A Minibinder Against the Catalytic Subunit of Molybdopterin Synthase

The surface covered by the binder spanned helices, strands and loops of the molybdopterin synthase catalytic subunit from Gammaproteobacteria. The target's helices supplied nonpolar Met70, Ala73 and Leu74, along with Asp77, Thr132 and Gln133. Its strands presented Glu65, Trp137 and Trp148, and its loops added Tyr67, Pro68, Gly69, Thr135 and the stretch from Leu149 to Leu151.

Target sequence: MDVIITSTDFSVTEHYDFVRAAAPHAGAVVMFVGLVRDFVSAQNYQQAGLVEVETAANIDYLELEHYPGMTEALCQDIVEQARERFSLDAVRVVHRVGKIAASEQIVLVVAASKHREDAFNGAQFVMDYLKTQATFWKKEVGTSGEQWLGLKQTDCDAAKRWGEPSDANNTHGNAHPNSQGTS

Starting binder, 63 residues in three helices: SETFEQLVDRYADAGKPEELVKEVAALTARRHGGEDYDFYYEQSKRQLTRLLELARKKRAAAQ

The predicted pose of the binder on its target:
Amino acid sequence: MDVIITSTDFSVTEHYDFVRAAAPHAGAVVMFVGLVRDFVSAQNYQQAGLVEVETAANIDYLELEHYPGMTEALCQDIVEQARERFSLDAVRVVHRVGKIAASEQIVLVVAASKHREDAFNGAQFVMDYLKTQATFWKKEVGTSGEQWLGLKQTDCDAAKRWGEPSDANNTHGNAHPNSQGTS
Amino acid sequence: SETFEQLVDRYADAGKPEELVKEVAALTARRHGGEDYDFYYEQSKRQLTRLLELARKKRAAAQ
């Protein structure tokens, strides 16, 4: 099982061990762990119309929802695309839903491949598509109130660098999907 | 909760594939302050079209 959606916390070591057992000949493993931020970016609060206050607001927890059945299928499809495109030997995605306190784990992506570039690219691809293509809805709750988070332009731009599979042969206007530094 | 195959079957059996697209798009837009419904409609349509294609491939492979 490549994708787990759960309302409880998870063990990073458990899922690392799963991927190692599933990919005994891998030359590289890349792990990404997403955490609940304990601060609010000014960009998010500008959209909510908050007053210009120079004090940083704190985040108490994230509330995550999903669409049962569809979200699991979308995540599995993203993983299958990553496996094919980057020759991944094994992948595990664990994503929490429900209330998740500040600084707690939200998501784990573990990707194994023969060569490190594929593992890095595969893990990044999965994260970029999870943020933009999977049916998750996020609400930040903190000292300044609560706000549902929309798609950020920076996340959409990050996902666009991977292009469509047919667009991979045509690079006019598309960035190469080998870099994390893009906006 | 509903499995992926049950969701696809209900979507196909209703003969109204756009109703699920509209539901997902409306939920997404409501979570974003009710804006950009047309953008989320097109996103949901792509997602569900892709998932339907994958489900048909799975059924063909099972039989």

All structures and outcomes described here are computational estimates, not measurements. Each round mutated the parent sequence, the best design up to that point, and was compared with it.

1. With R31S, binding to the target was predicted to be much poorer. In the parent, Arg31 of the binder's second helix formed a salt bridge with the target's Glu65 and lay against Trp137 and Trp148. Arginine suits such a site because it offers both a positive charge and a long, flat surface for aromatic rings. Serine offers neither, which probably explains why the variant could not be placed reliably on the target. The parent was retained.

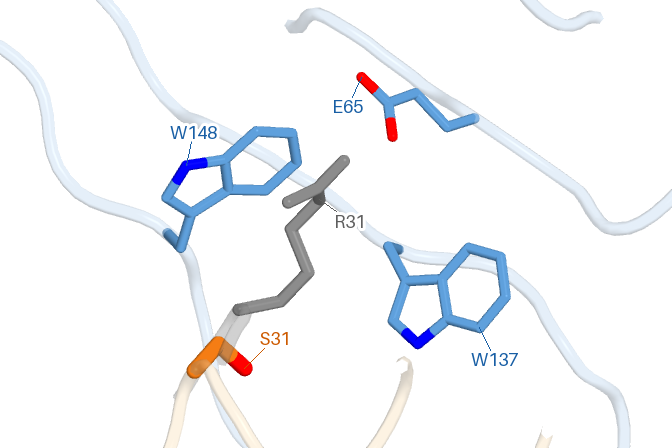
R31S beside the target's Glu65, Trp137 and Trp148, with the old side chain gray, the new one orange and target residues blue. The close-ups each come from a single predicted structure, whose polar contacts are dashed; the discussion ignores those that don't recur across predictions.

2. The variant carrying L20F and R31H was modelled as associating far less readily than the parent. The binder's Leu20, also in the second helix, had rested on the target's Tyr67, and no dependable arrangement of the complex emerged after the mutations. Histidine is shorter than arginine and mostly uncharged at neutral pH, so it was probably a poor partner for the target's Glu65. The bulkier phenylalanine may also have contributed. Neither mutation was kept.

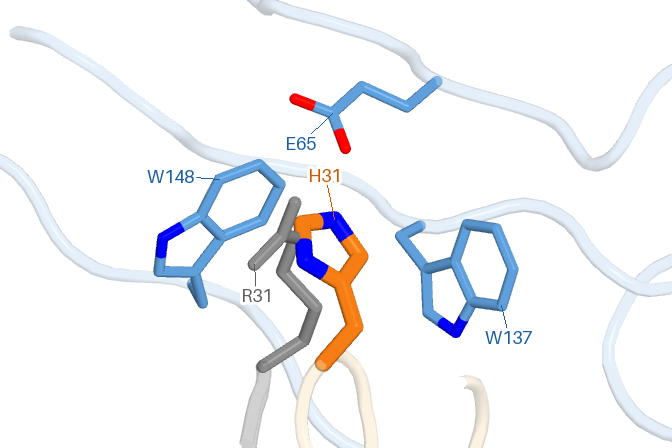
R31H with the target's Glu65, Trp137 and Trp148.

3. For L27K with R31H, computed binding was lower. The binder's Leu27, one turn from Arg31, had made nonpolar contact with the target's Tyr67 and Trp137. The pair of mutations thus brought a charge to an aromatic patch while removing the arginine that paired with Glu65. Either could account for the uncertain placement of the variant, and the parent stood.

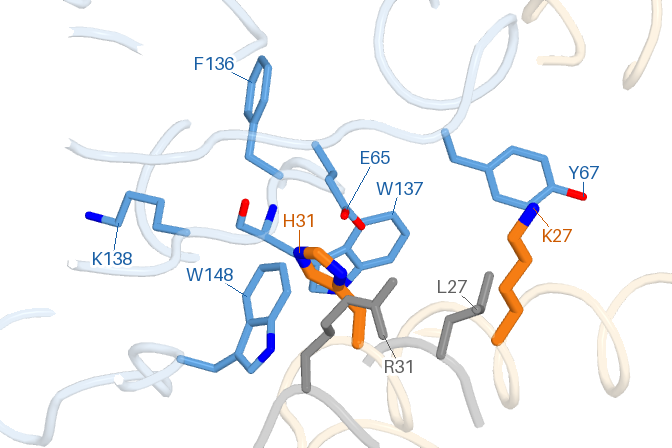
R31H and L27K near the target's Glu65, Tyr67, Trp137 and Trp148.

4. When F4E and R50E were introduced, the predicted verdict was severe impairment. Phe4, in the binder's first helix, had touched the target's Ala73, while Arg50, in the third, had formed a salt bridge with Asp77. One glutamate replaced a nonpolar contact, and the other put like charges where opposite ones had been. No trustworthy complex was obtained, the two effects could not be separated, and both mutations were dropped.

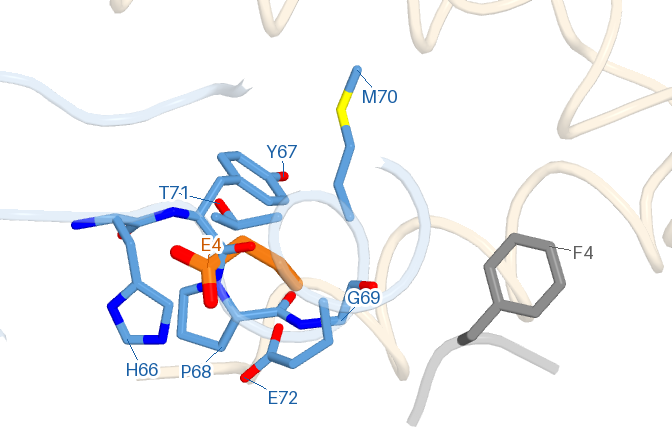
F4E beside the target's segment from His66 to Glu72.

5. With L7K and T28D, binding was expected to be better. Leu7, in the binder's first helix, had leaned on the target's Met70, whereas Lys7 formed a hydrogen bond with Tyr67. In the second helix, Asp28 preserved both the hydrogen bond and the close contact that Thr28 had made with the target's Trp137, and a carboxylate is a good acceptor for an indole NH. Elsewhere, the binder's Phe4 moved from Ala73 to Gly69 and Met70, while its Leu20 and Glu23 ceased to pack against Tyr67. The gain could have come from either mutation or from this resettling. The double mutant became the parent sequence.

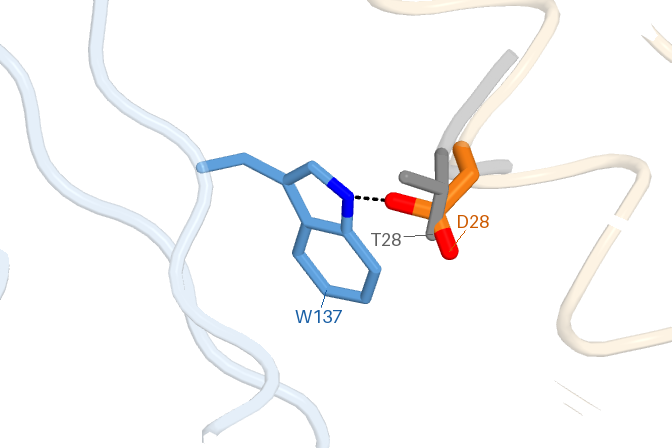
T28D next to the target's Trp137.

6. The variant bearing F4Y and K57L was predicted to associate much less readily than its parent. The binder adopted a different orientation, in which Tyr4 lay against the target's Trp137 and Trp148 and made a backbone hydrogen bond to Glu65, away from the Gly69 and Met70 site of Phe4. Position 57, in the binder's third helix, had no lasting contact as either lysine or leucine. The contacts did not reveal which mutation caused the move, and neither was carried forward.

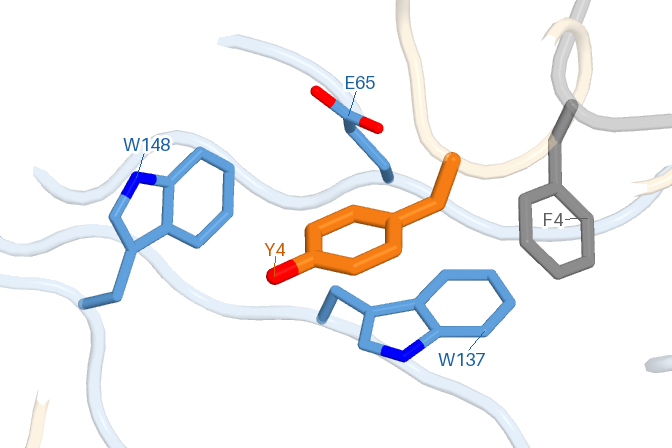
F4Y with the target's Glu65, Trp137 and Trp148.

7. For L48Q with L51W, modelled binding was far lower. These leucines of the binder's third helix had covered a nonpolar patch on the target, with Leu48 on Met70 and Leu51 on Ala73 and Leu74. Glutamine added a polar group and tryptophan added considerable bulk, either of which might have spoiled a close fit. The variant found no convincing position on the target and was set aside.

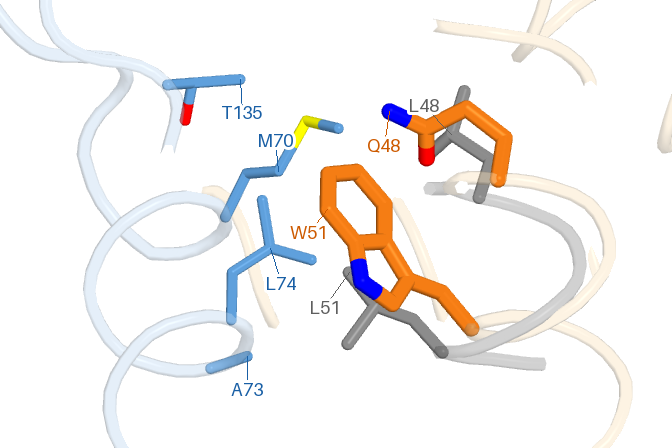
L51W and L48Q with the target's Met70, Ala73, Leu74 and Thr135.

8. Introducing F4L and R31K brought a large predicted impairment. The binder again docked differently. Its Leu4 met the target's His66 and Trp137 and made a backbone hydrogen bond to Glu65, while Lys31 only grazed Gln153, without the salt bridge and tryptophan contacts of Arg31. Lysine keeps the charge but lacks the flat guanidinium group, so shape may have mattered at position 31, although the loss of the ring at position 4 was an equally possible cause. The parent was unchanged.

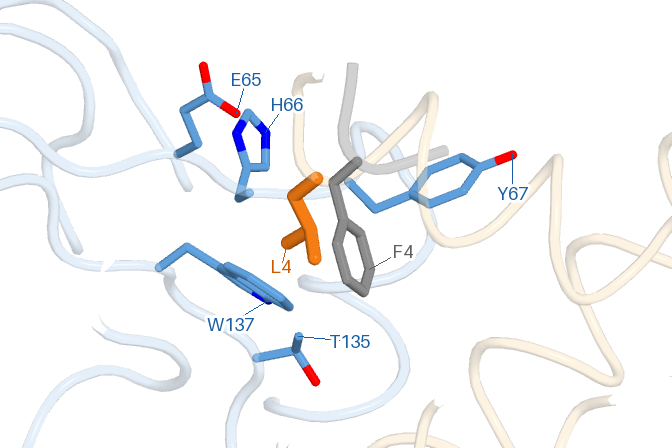
F4L with the target's Glu65, His66, Tyr67, Thr135 and Trp137.

9. With Q43R alone, binding was predicted to be better. Gln43, in the binder's third helix, had only brushed the target's Thr132 and Leu151, whereas Arg43 formed a hydrogen bond with the backbone of Thr132. The longer side chain, rich in hydrogen bond donors, apparently reached a carbonyl that glutamine had left unused. The mutation joined the parent sequence.

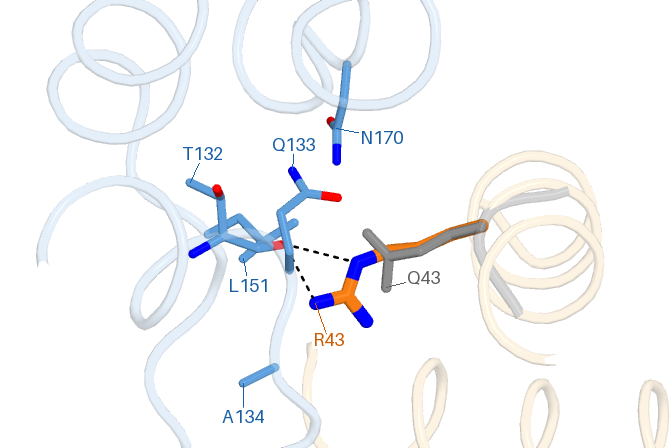
Q43R with the target's Thr132, Gln133, Ala134 and Leu151.

10. The single mutant L27K was computed to associate far less readily than the parent. The binder shifted to another arrangement, in which Lys27 had no persistent contact in place of the packing of Leu27 against the target's Tyr67 and Trp137. Unlike round 3, this round isolated the lysine, and it suggested that the cost of burying a charge against these rings was enough to displace the binder. Leucine stayed.

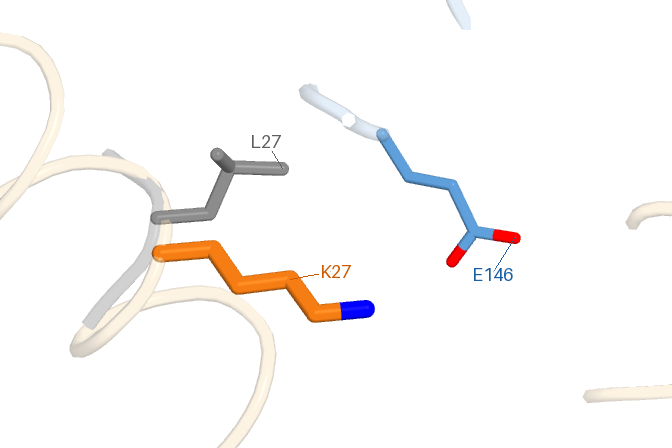
L27K with the target's Glu146.

11. For Y37R with R50E, predicted binding was much lower. Tyr37, in the binder's third helix, had made no regular contact with the target, but Arg50 had been paired with Asp77. As in round 4, a variant with glutamate at position 50 could not be placed with confidence. Repulsion from the target's aspartate was a plausible common cause, though R50E was never tested alone. Both mutations were discarded.

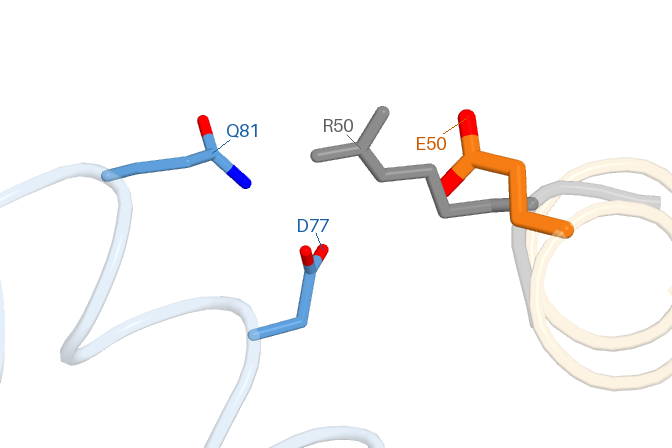
R50E with the target's Asp77 and Gln81.

12. When F4Y and D28S were introduced, the computed verdict was a large impairment. Yet the binder's Tyr4 lay against the target's Tyr67, Gly69 and Met70 just as Phe4 did in the current parent. Ser28 kept the hydrogen bond to the target's Trp137 and also packed against it. These contacts did not explain the decline, and the parent was retained.

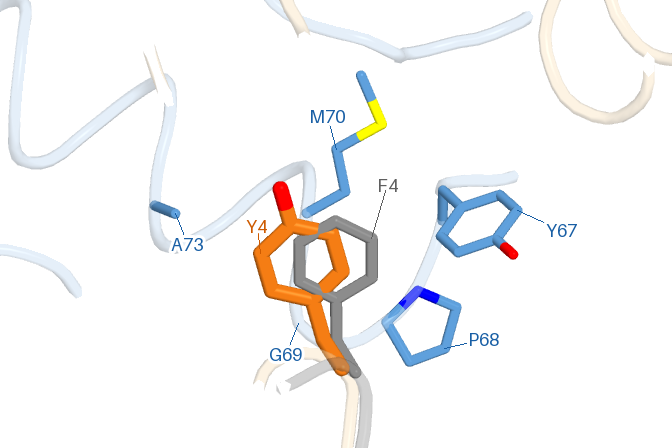
F4Y with the target's Tyr67, Pro68, Gly69, Met70 and Ala73.

13. With E5Y and H32S, binding was expected to be better. Glu5, in the binder's first helix, had no stable partner on the target, while Tyr5 settled on Ala73. In the loop after the second helix, His32 had rested on the target's Gly150, and the smaller Ser32 came only lightly against Trp148 and Gly150. The binder's Glu23 also regained its packing on Tyr67. Covering the small, nonpolar Ala73 with a ring was a reasonable source of the gain, but the serine may have shared in it. Both mutations entered the parent sequence.

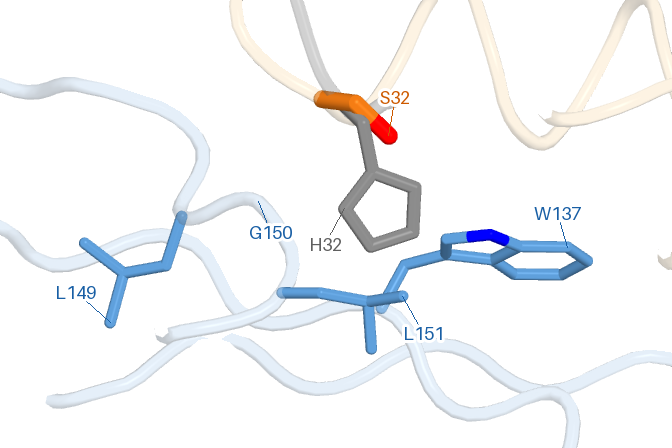
H32S with the target's Trp137, Leu149, Gly150 and Leu151.

14. The L20F variant was modelled as associating much less readily than the parent. The binder's Leu20 by now made only glancing contact with the target's Tyr67, yet phenylalanine in its place left the docking uncertain. So marginal a contact hardly accounted for the loss, and the larger ring may instead have disturbed the binder's own helices or neighboring side chains. The mutation was not kept.

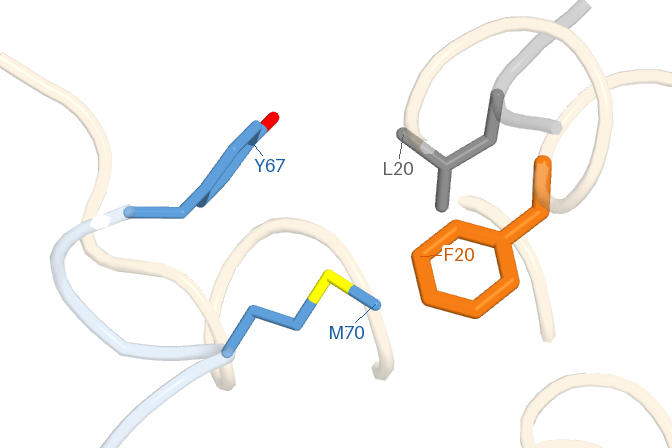
L20F with the target's Tyr67 and Met70.

15. For L20F with Q47L, computed binding was far lower. Phe20, like the leucine before it, scarcely reached the target's Tyr67. In the binder's third helix, Gln47 had packed against the target's Met70 and Leu74 and formed a hydrogen bond with the backbone of Gln133. Leu47 touched Leu74 and Gln133 but lost the Met70 contact and could not make that bond. The binder's Tyr40 gained a hydrogen bond to the backbone of Leu151, while its Phe4 and Glu23 lost hold of Tyr67. Because L20F had been damaging alone, the effect of Q47L remained unclear. The parent stood.

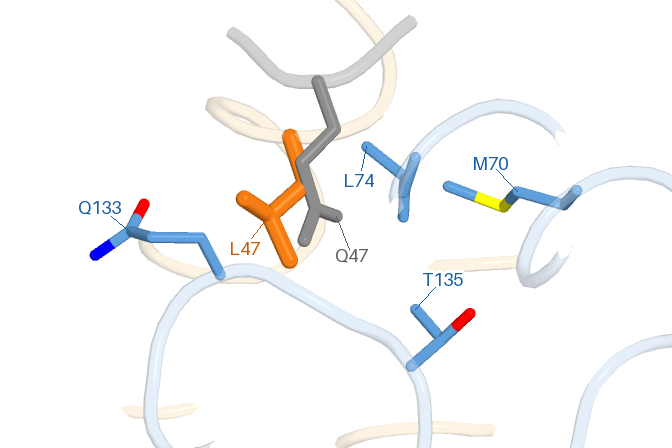
Q47L with the target's Met70, Leu74, Gln133 and Thr135.

The best design overall was that of round 13, which carried E5Y, L7K, T28D, H32S and Q43R. It was predicted to bind far better than the starting design, and its interface was modelled with confidence.

Final sequence: SETFYQKVDRYADAGKPEELVKEVAALDARRSGGEDYDFYYERSKRQLTRLLELARKKRAAAQ

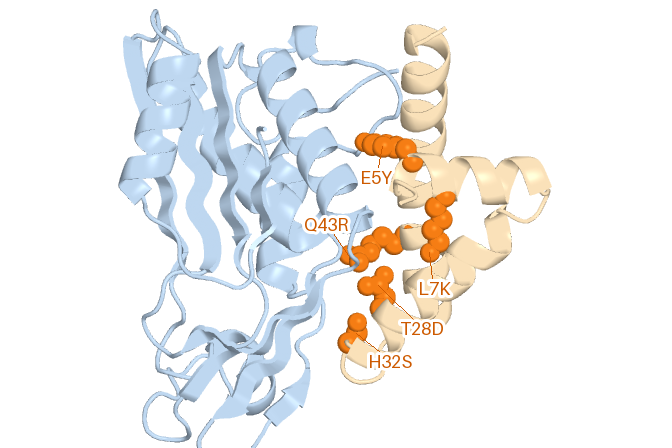
The final complex, with the target pale blue, the binder pale orange and the side chains that differ from the start as orange spheres.

On the target's aromatic side, the predictions favored arginine at binder position 31, pairing with Glu65 and lying against Trp137 and Trp148, and nonpolar leucine at 27, against Tyr67 and Trp137. The best design added hydrogen bonds to Tyr67 from Lys7 and Glu23, and to Trp137 from Asp28. Around the target's Met70, Ala73 and Leu74, the favored arrangement used rings at binder positions 4 and 5 and aliphatic side chains at 24, 48 and 51. Polar partners completed the interface: the binder's Arg43 and Gln47 for the backbone of Thr132 and Gln133, and its Arg50 for Asp77.

The clearest things to avoid, each disfavored as a single mutation, were serine at binder position 31, lysine at 27 and phenylalanine at 20. On evidence from paired mutations only, the predictions also argued against histidine or lysine at 31, glutamate at 50, replacing Phe4, and putting polar or bulky residues in place of Leu48 and Leu51.